Reading a nanobody interface, swap by swap

Our target is an RNA polymerase sigma-70 region 2 domain-containing protein from Synechococcales, and our binder is a nanobody. All structures and binding effects here are computed; nothing has been measured.

Target sequence: MNPHAAANALALQHCDIAATVAGNISRRTGHPKEDLEQIAMLGIIQAARRYSPERGSFRPYARTYANGEVYHYLRDKGFLIKVPASWRELFARGQKLIRLGTDAAEVPERLGLNAERWREIAIACSQKVVACETPHYD

Starting nanobody: EVQLVESGGGLVQPGGSLTLSCAASGFTFGYYFMAWYRQAPGKKRELVAAITDVGFRNYMDSVKGRFTISRDNAKNSVYLQMNSLRAEDTAVYYCARLPMNPGEYDSWGQGTLVTVSS

Here is the predicted structure of the unmutated complex.
């Protein structure tokens, strides 16, 4: 007999939380919803195994763990890119140059950057998360 | 030993505001999810707000838009900003450390009373 059968049943009754959490984070980060939903479901299972009725409603308790598990996964994979303030400033200067008529190909040189560095800054400041196609070590 | 000490409760009129604080010690604060619970007389304890180690915030529906949970890991502190208070918000509010490891249980403070009354 599975000693967690009741908790697993409770978690399965709330799969909609996993879909909602995964959808929200997928839109914010660009990571595929299907992958995040599986991870969010692991968080809901952990919440269900710890839950007791004296803690109040299960759903907000479970949502906290679902979000926590997904963000831990993304952080541990290095998929959450922190954008330094200096990069945000350079991106804003580059966008201003484009608004004022500078050819996009000339922006990196005008900022004192090579084209690859500018591309990295632009990707990071557009709030894209690197797609989950790279090897995973945890 | 885990210690959670709430403060900032009191008597307030409907529509008013309070800020609750929770000072934590005895554990690696930045590792844990933290929460505020409340319990009104004769009612079950309920989760009001929670905040993860990375700052994601979650709220019960009736307090969304009125309450804000925050944390300051440098000060080992959790806060609950309560605005637009209503009589139904009257309760003892508890700071809690949510379990993160197998075999752990929630840790709770002693609570701080919030009374919303004319």
């Amino acid at each position: 007999m599975n000693p967690h059968a009741a908790a697993n049943a409770l978690a399965l009754q709330h799969c909609d939380i996993a879909a909602t959490v995964a959808g929200n984070i997928s839109r914010r980060t660009g990571h595929p919803k299907e992958d995040l939903e599986q991870i969010a479901m692991l968080g809901i299972i952990q919440a269900a195994r710890r839950y007791s009725p004296e803690r109040g409603s299960f759903r907000p308790y479970a949502r906290t763990y679902a979000n926590g598990e997904v963000y831990h996964y993304l952080r541990d994979k290095g998929f959450l890119i922190k954008v330094p303030a200096s990069w945000r400033e350079l991106f804003a200067r580059g966008q201003k140059l484009i608004r004022l008529g500078t050819d996009a190909a000339e922006v990196p040189e005008r900022l004192g950057l090579n084209a690859e560095r500018w591309r990295e800054i632009a990707i990071a400041c557009s709030q894209k998360v690197v797609a989950c196609e790279t090897p995973h070590y945890d | 030993e885990v210690q959670l000490v709430e403060s900032g409760g009191g008597l307030v009129q409907p529509g008013g505001s309070l800020t609750l604080s929770c000072a934590a010690s005895g554990f690696t604060f930045g590792y844990y999810f933290m929460a505020w619970y409340r319990q009104a007389p004769g009612k079950k304890r309920e989760l009001v707000a929670a905040i993860t180690d990375v700052g994601f915030r979650n709220y019960m529906d009736s307090v969304k838009g009125r309450f804000t949970i925050s944390r300051d890991n440098a000060k080992n502190s959790v806060y609950l900003q309560m605005n637009s208070l209503r009589a139904e918000d009257t309760a003892v509010y508890y700071c809690a450390r949510l379990p993160m490891n197998p075999g752990e249980y929630d840790s709770w403070g002693q609570g701080t009373l919030v009374t919303v009354s004319s």

Residues are numbered sequentially along each chain, and every swap is in the binder. The starting design sits against a mostly helical surface. In CDR1, F33 covers target T64, Y65, G68 and H72. CDR2 runs along the target from P60 to R75, while CDR3 meets target R50, R55 and Y65. Framework residues Y37, R45 and L47 also touch the target.

What happens with A50S/N58D in CDR2, together with M100K in CDR3?

Result: predicted binding is improved, and this variant becomes the running best. S50 adds a hydrogen bond to target T64, which alanine only touched. D58 trades asparagine's hydrogen bonds to target P60, R63 and T64 for a salt bridge with R63. K100 bonds through its backbone to target R50, which methionine merely grazed. No single swap can claim the gain.

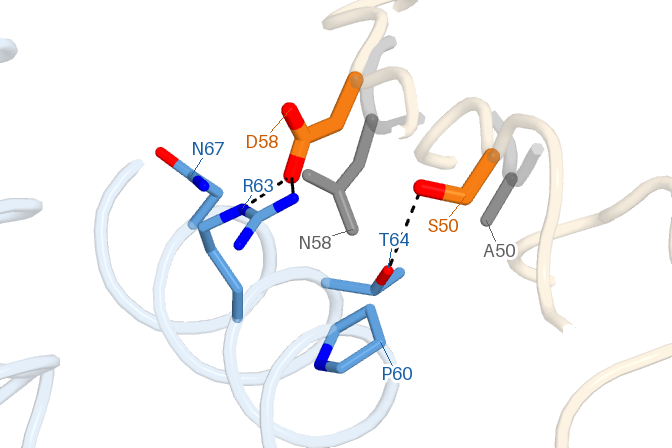
N58D and A50S near target P60, R63, T64 and N67, with old side chains gray, new ones orange and target residues blue. In every panel, a dashed line is a polar contact in that particular model; a bond that most other predictions lack is treated as absent in the text.

How does P99G in CDR3 fare?

Result: it ranks far lower. P99 rests against target R50 and makes a backbone hydrogen bond to target Y65. With glycine, no reliable binding arrangement emerges, perhaps because the loop loses proline's rigidity.

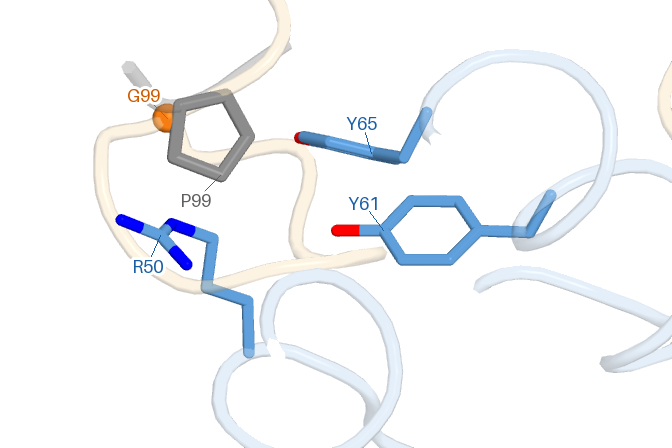
P99G, overlaid on the earlier pose, near target R50, Y61 and Y65.

What about F56I/L98F, in CDR2 and CDR3?

Result: the predicted effect is positive, and both swaps carry forward. I56 touches target N67 and Y71, as phenylalanine did. Where L98 reached only target Y65, the F98 ring also meets Y61 and T64, suggesting a better fit to this aromatic patch.

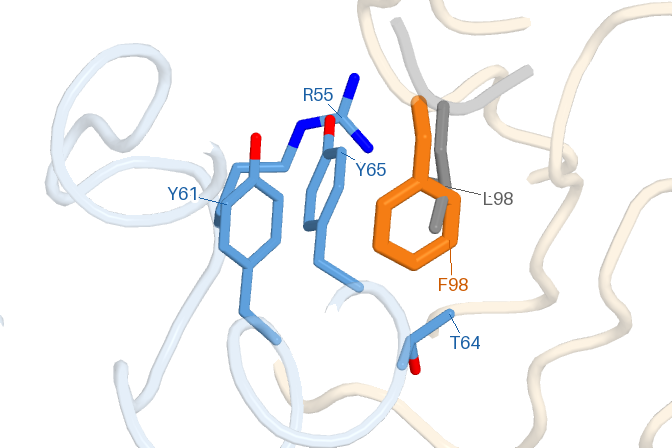
L98F near target R55, Y61, T64 and Y65.

What follows from F33H/T52S, in CDR1 and CDR2?

Result: predicted binding is greatly reduced, and the binder cannot be placed with confidence. F33 spanned the target helix from T64 to H72, whereas T52 only brushed it. A smaller, more polar ring at 33 is the likelier cause, though the pair cannot be separated.

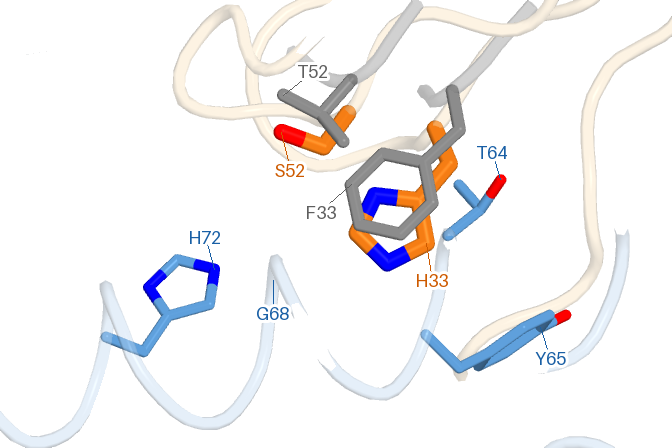
F33H and T52S near target T64, Y65, G68 and H72.

Where does F33W/S50P/K100R, with a swap in each CDR, land?

Result: it ranks far below the running best. W33 loses phenylalanine's contact with target H72, and P50 loses serine's hydrogen bond to target T64. R100 keeps the backbone bond to target R50 and adds a hydrogen bond to H72, apparently too little to compensate.

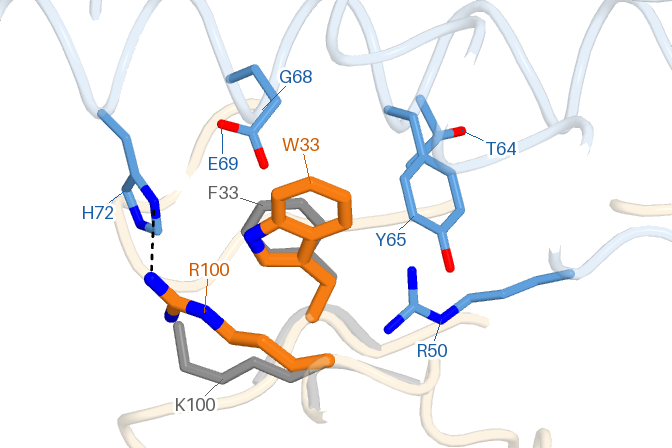
F33W and K100R near target R50, T64, Y65 and H72, with the old binder overlaid on the new pose.

What does P99G do now that the binder carries I56 and F98?

Result: the predicted effect is negative. Glycine retains the backbone bond to target Y65 but gives up proline's packing and backbone bond with target R50. Binder N101 bonds to R50 instead, which seems an incomplete substitute.

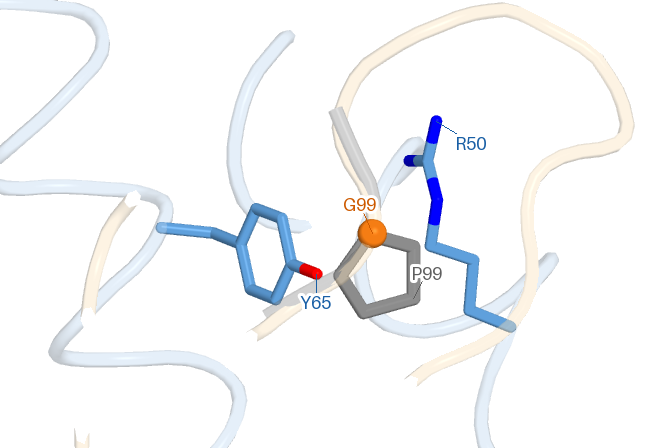
P99G near target R50 and Y65, with the old binder overlaid on the new pose.

And the CDR3 pair F98L/P99G?

Result: predicted binding is sharply reduced. The binder shifts, L98 loses the ring's contacts with target Y61 and T64, and G99 again lets go of target R50. The drop exceeds that of P99G alone, which argues that F98 itself contributes, at least beside glycine.

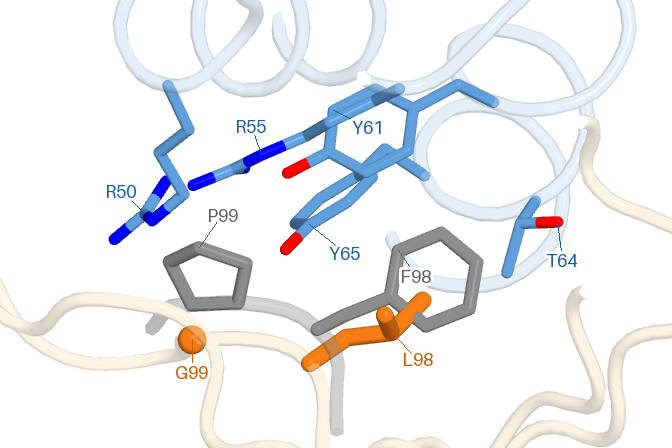
F98L and P99G near target R50, R55, Y61, T64 and Y65.

How does D58E/Y59Q/P99Q, across CDR2 and CDR3, compare?

Result: it ranks lower. The longer E58 hydrogen-bonds to target N67 but loses the salt bridge with R63. Q59 has no lasting contact, where tyrosine had hardly any. Q99 still touches target R50 and bonds to Y65, but lacks proline's backbone bond to R50.

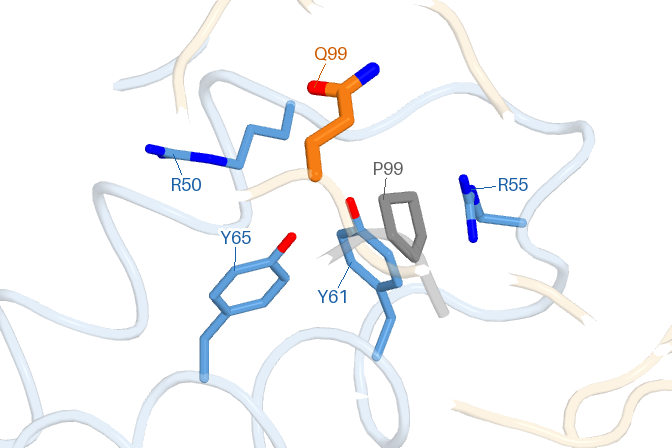
P99Q near target R50, R55, Y61 and Y65.

What would you expect from D58W alone, in CDR2?

Result: it is predicted to destabilize the complex strongly. Tryptophan lies against target P60 and R63 but cannot form aspartate's salt bridge. A compact, charged side chain seems to suit this site better than a bulky ring.

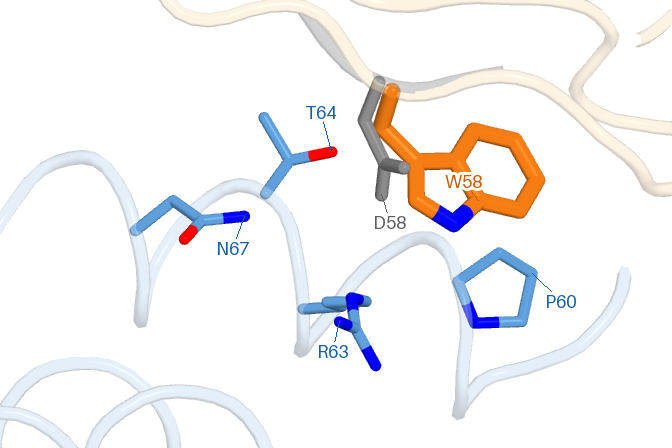
D58W near target P60, R63, T64 and N67.

What comes of D58E/P99Q/S107W, in CDR2 and CDR3?

Result: the predicted effect is strongly negative. This time E58 keeps the salt bridge with target R63 while bonding to N67. Q99 again lacks the backbone bond to target R50, and W107 finds no steady partner where serine skimmed target R55. These contacts do not fully explain so large a drop.

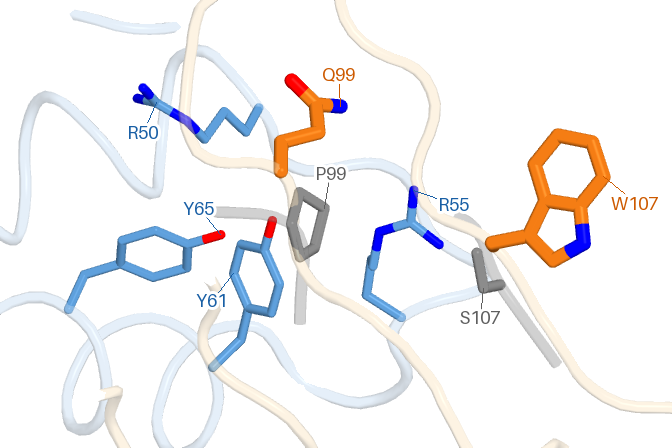
P99Q and S107W near target R50, R55, Y61 and Y65.

How about F33R/F98M/P99L, in CDR1 and CDR3?

Result: the variant ranks far lower, with no trustworthy placement. The swaps remove the aromatic rings lying on target T64 and Y65, along with the proline beside R50. More flexible replacements probably match that surface poorly.

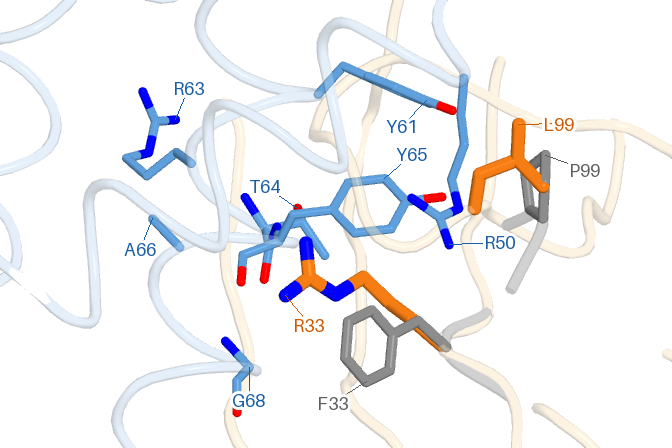
F33R and P99L, overlaid on the earlier pose, near target R50, Y61, T64, Y65 and G68.

What does CDR3 make of P99W/K100Y?

Result: predicted binding is severely reduced, and the binder's position is uncertain. Both original residues held target R50 through their backbones, and large aromatics may disturb the loop shape those bonds require.

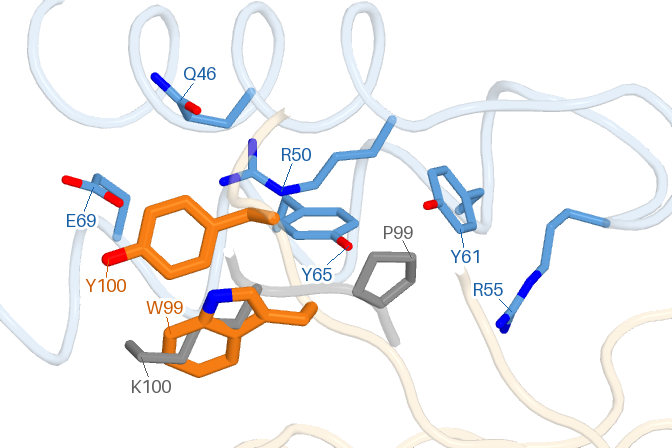
P99W and K100Y, overlaid on the earlier pose, near target Q46, R50, Y65 and E69.

Where would you place F33P/V54D/D58E, in CDR1 and CDR2?

Result: it ranks much lower. D54 turns valine's contact with target R75 into a salt bridge, and E58 still pairs with target R63. P33, however, only grazes target T64. Losing phenylalanine's broad coverage plausibly outweighs the added charge pairing.

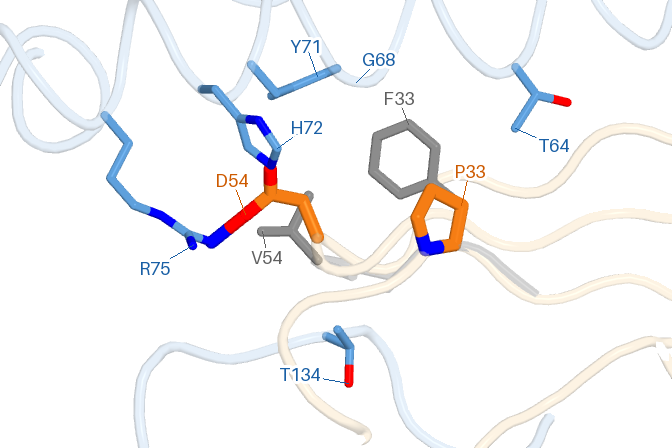
V54D and F33P near target T64, G68, Y71, H72 and R75, with the old binder overlaid on the new pose.

What is the effect of D53N in CDR2?

Result: predicted binding is reduced. Aspartate touches and hydrogen-bonds to target H72, while asparagine holds no steady contact, and binder F33 loses H72 too. The two side chains are similar in size, so negative charge near target H72 and R75 probably matters.

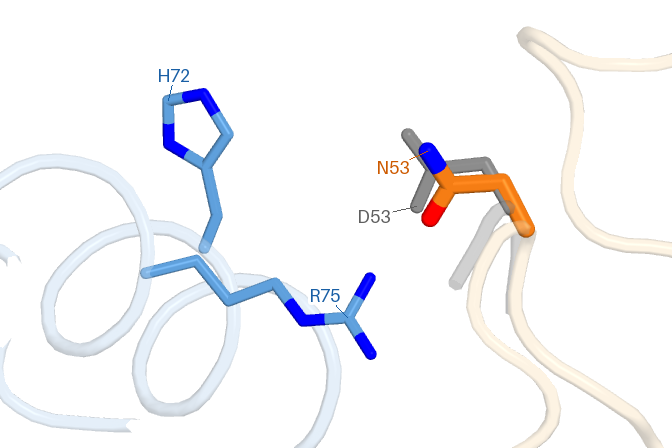
D53N near target H72 and R75.

And next door in CDR2, what does T52I do?

Result: it is predicted to stabilize the complex and joins the running best. Threonine scarcely reached target T64 and G68, whereas isoleucine settles against G68 and Y71. Glycine leaves room on the helix surface, which the larger nonpolar side chain likely fills.

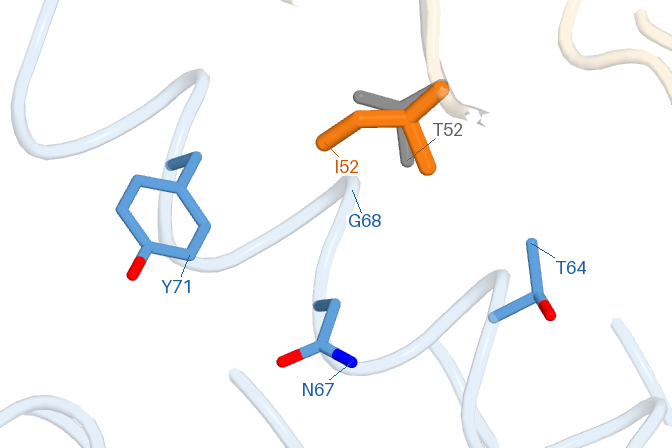
T52I near target T64, N67, G68 and Y71.

How does D53E/F98D/K100F, in CDR2 and CDR3, turn out?

Result: the predicted effect is heavily negative, with no dependable pose. The swaps lengthen the acid facing target H72 and R75, put a charge at the aromatic patch of Y61 and Y65, and replace the lysine beside R50. Any could contribute.

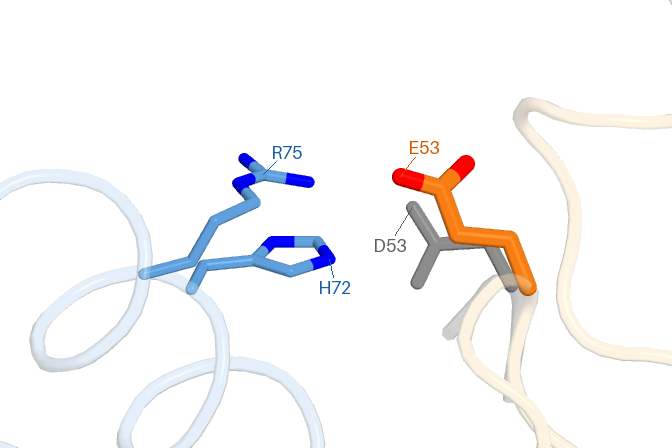
D53E, overlaid on the earlier pose, near target H72 and R75.

What happens with Y59F in CDR2?

Result: predicted binding is essentially unchanged, and the running best keeps Y59. Either ring only brushes target R63, so the hydroxyl appears to add little.

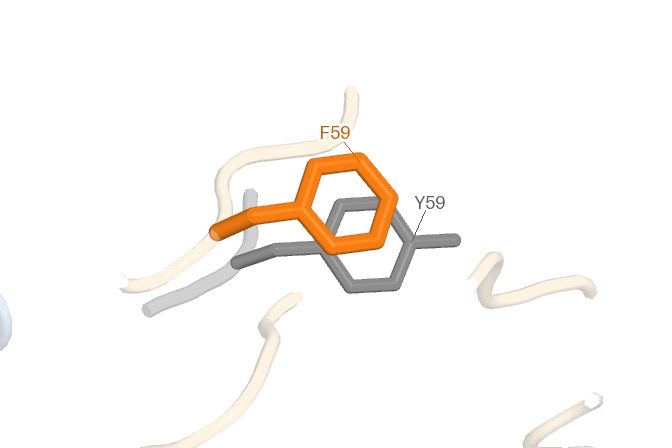
Y59F, with no target residue close enough to draw.

The overall best carries A50S/T52I/F56I/N58D/L98F/M100K. It ranks far higher than the start, and its interface is predicted with confidence.

Final nanobody: EVQLVESGGGLVQPGGSLTLSCAASGFTFGYYFMAWYRQAPGKKRELVASIIDVGIRDYMDSVKGRFTISRDNAKNSVYLQMNSLRAEDTAVYYCARFPKNPGEYDSWGQGTLVTVSS

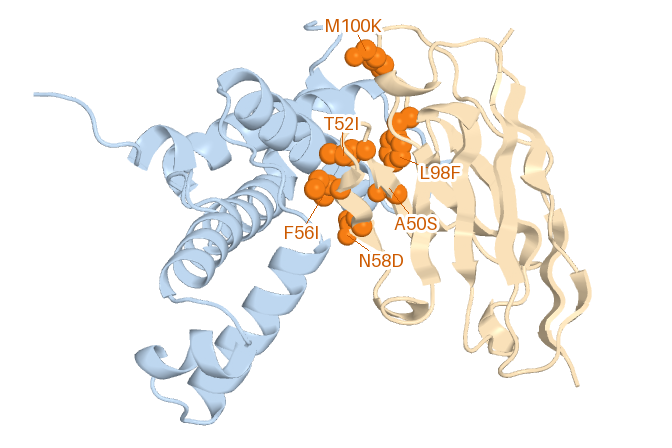
The final complex, with the target pale blue, the binder pale orange and changed side chains as orange spheres.

So what does this target want? The predictions favor nonpolar coverage of its helix: binder F33 over target T64, Y65, G68 and H72, binder F98 against target Y61, T64 and Y65, and binder I52 beside target G68 and Y71. Around this core they favor short acids, with D53 facing target H72 and R75 and D58 facing target R63, plus proline at 99 beside target R50. Binder S50, I56 and K100 fit, though their separate contributions are untested.

The predictions argue against glycine at binder position 99, a neutral amide at 53 and tryptophan at 58. Every variant replacing F33 or F98 also ranks far lower, always alongside other swaps, so the safer choice is to keep both rings.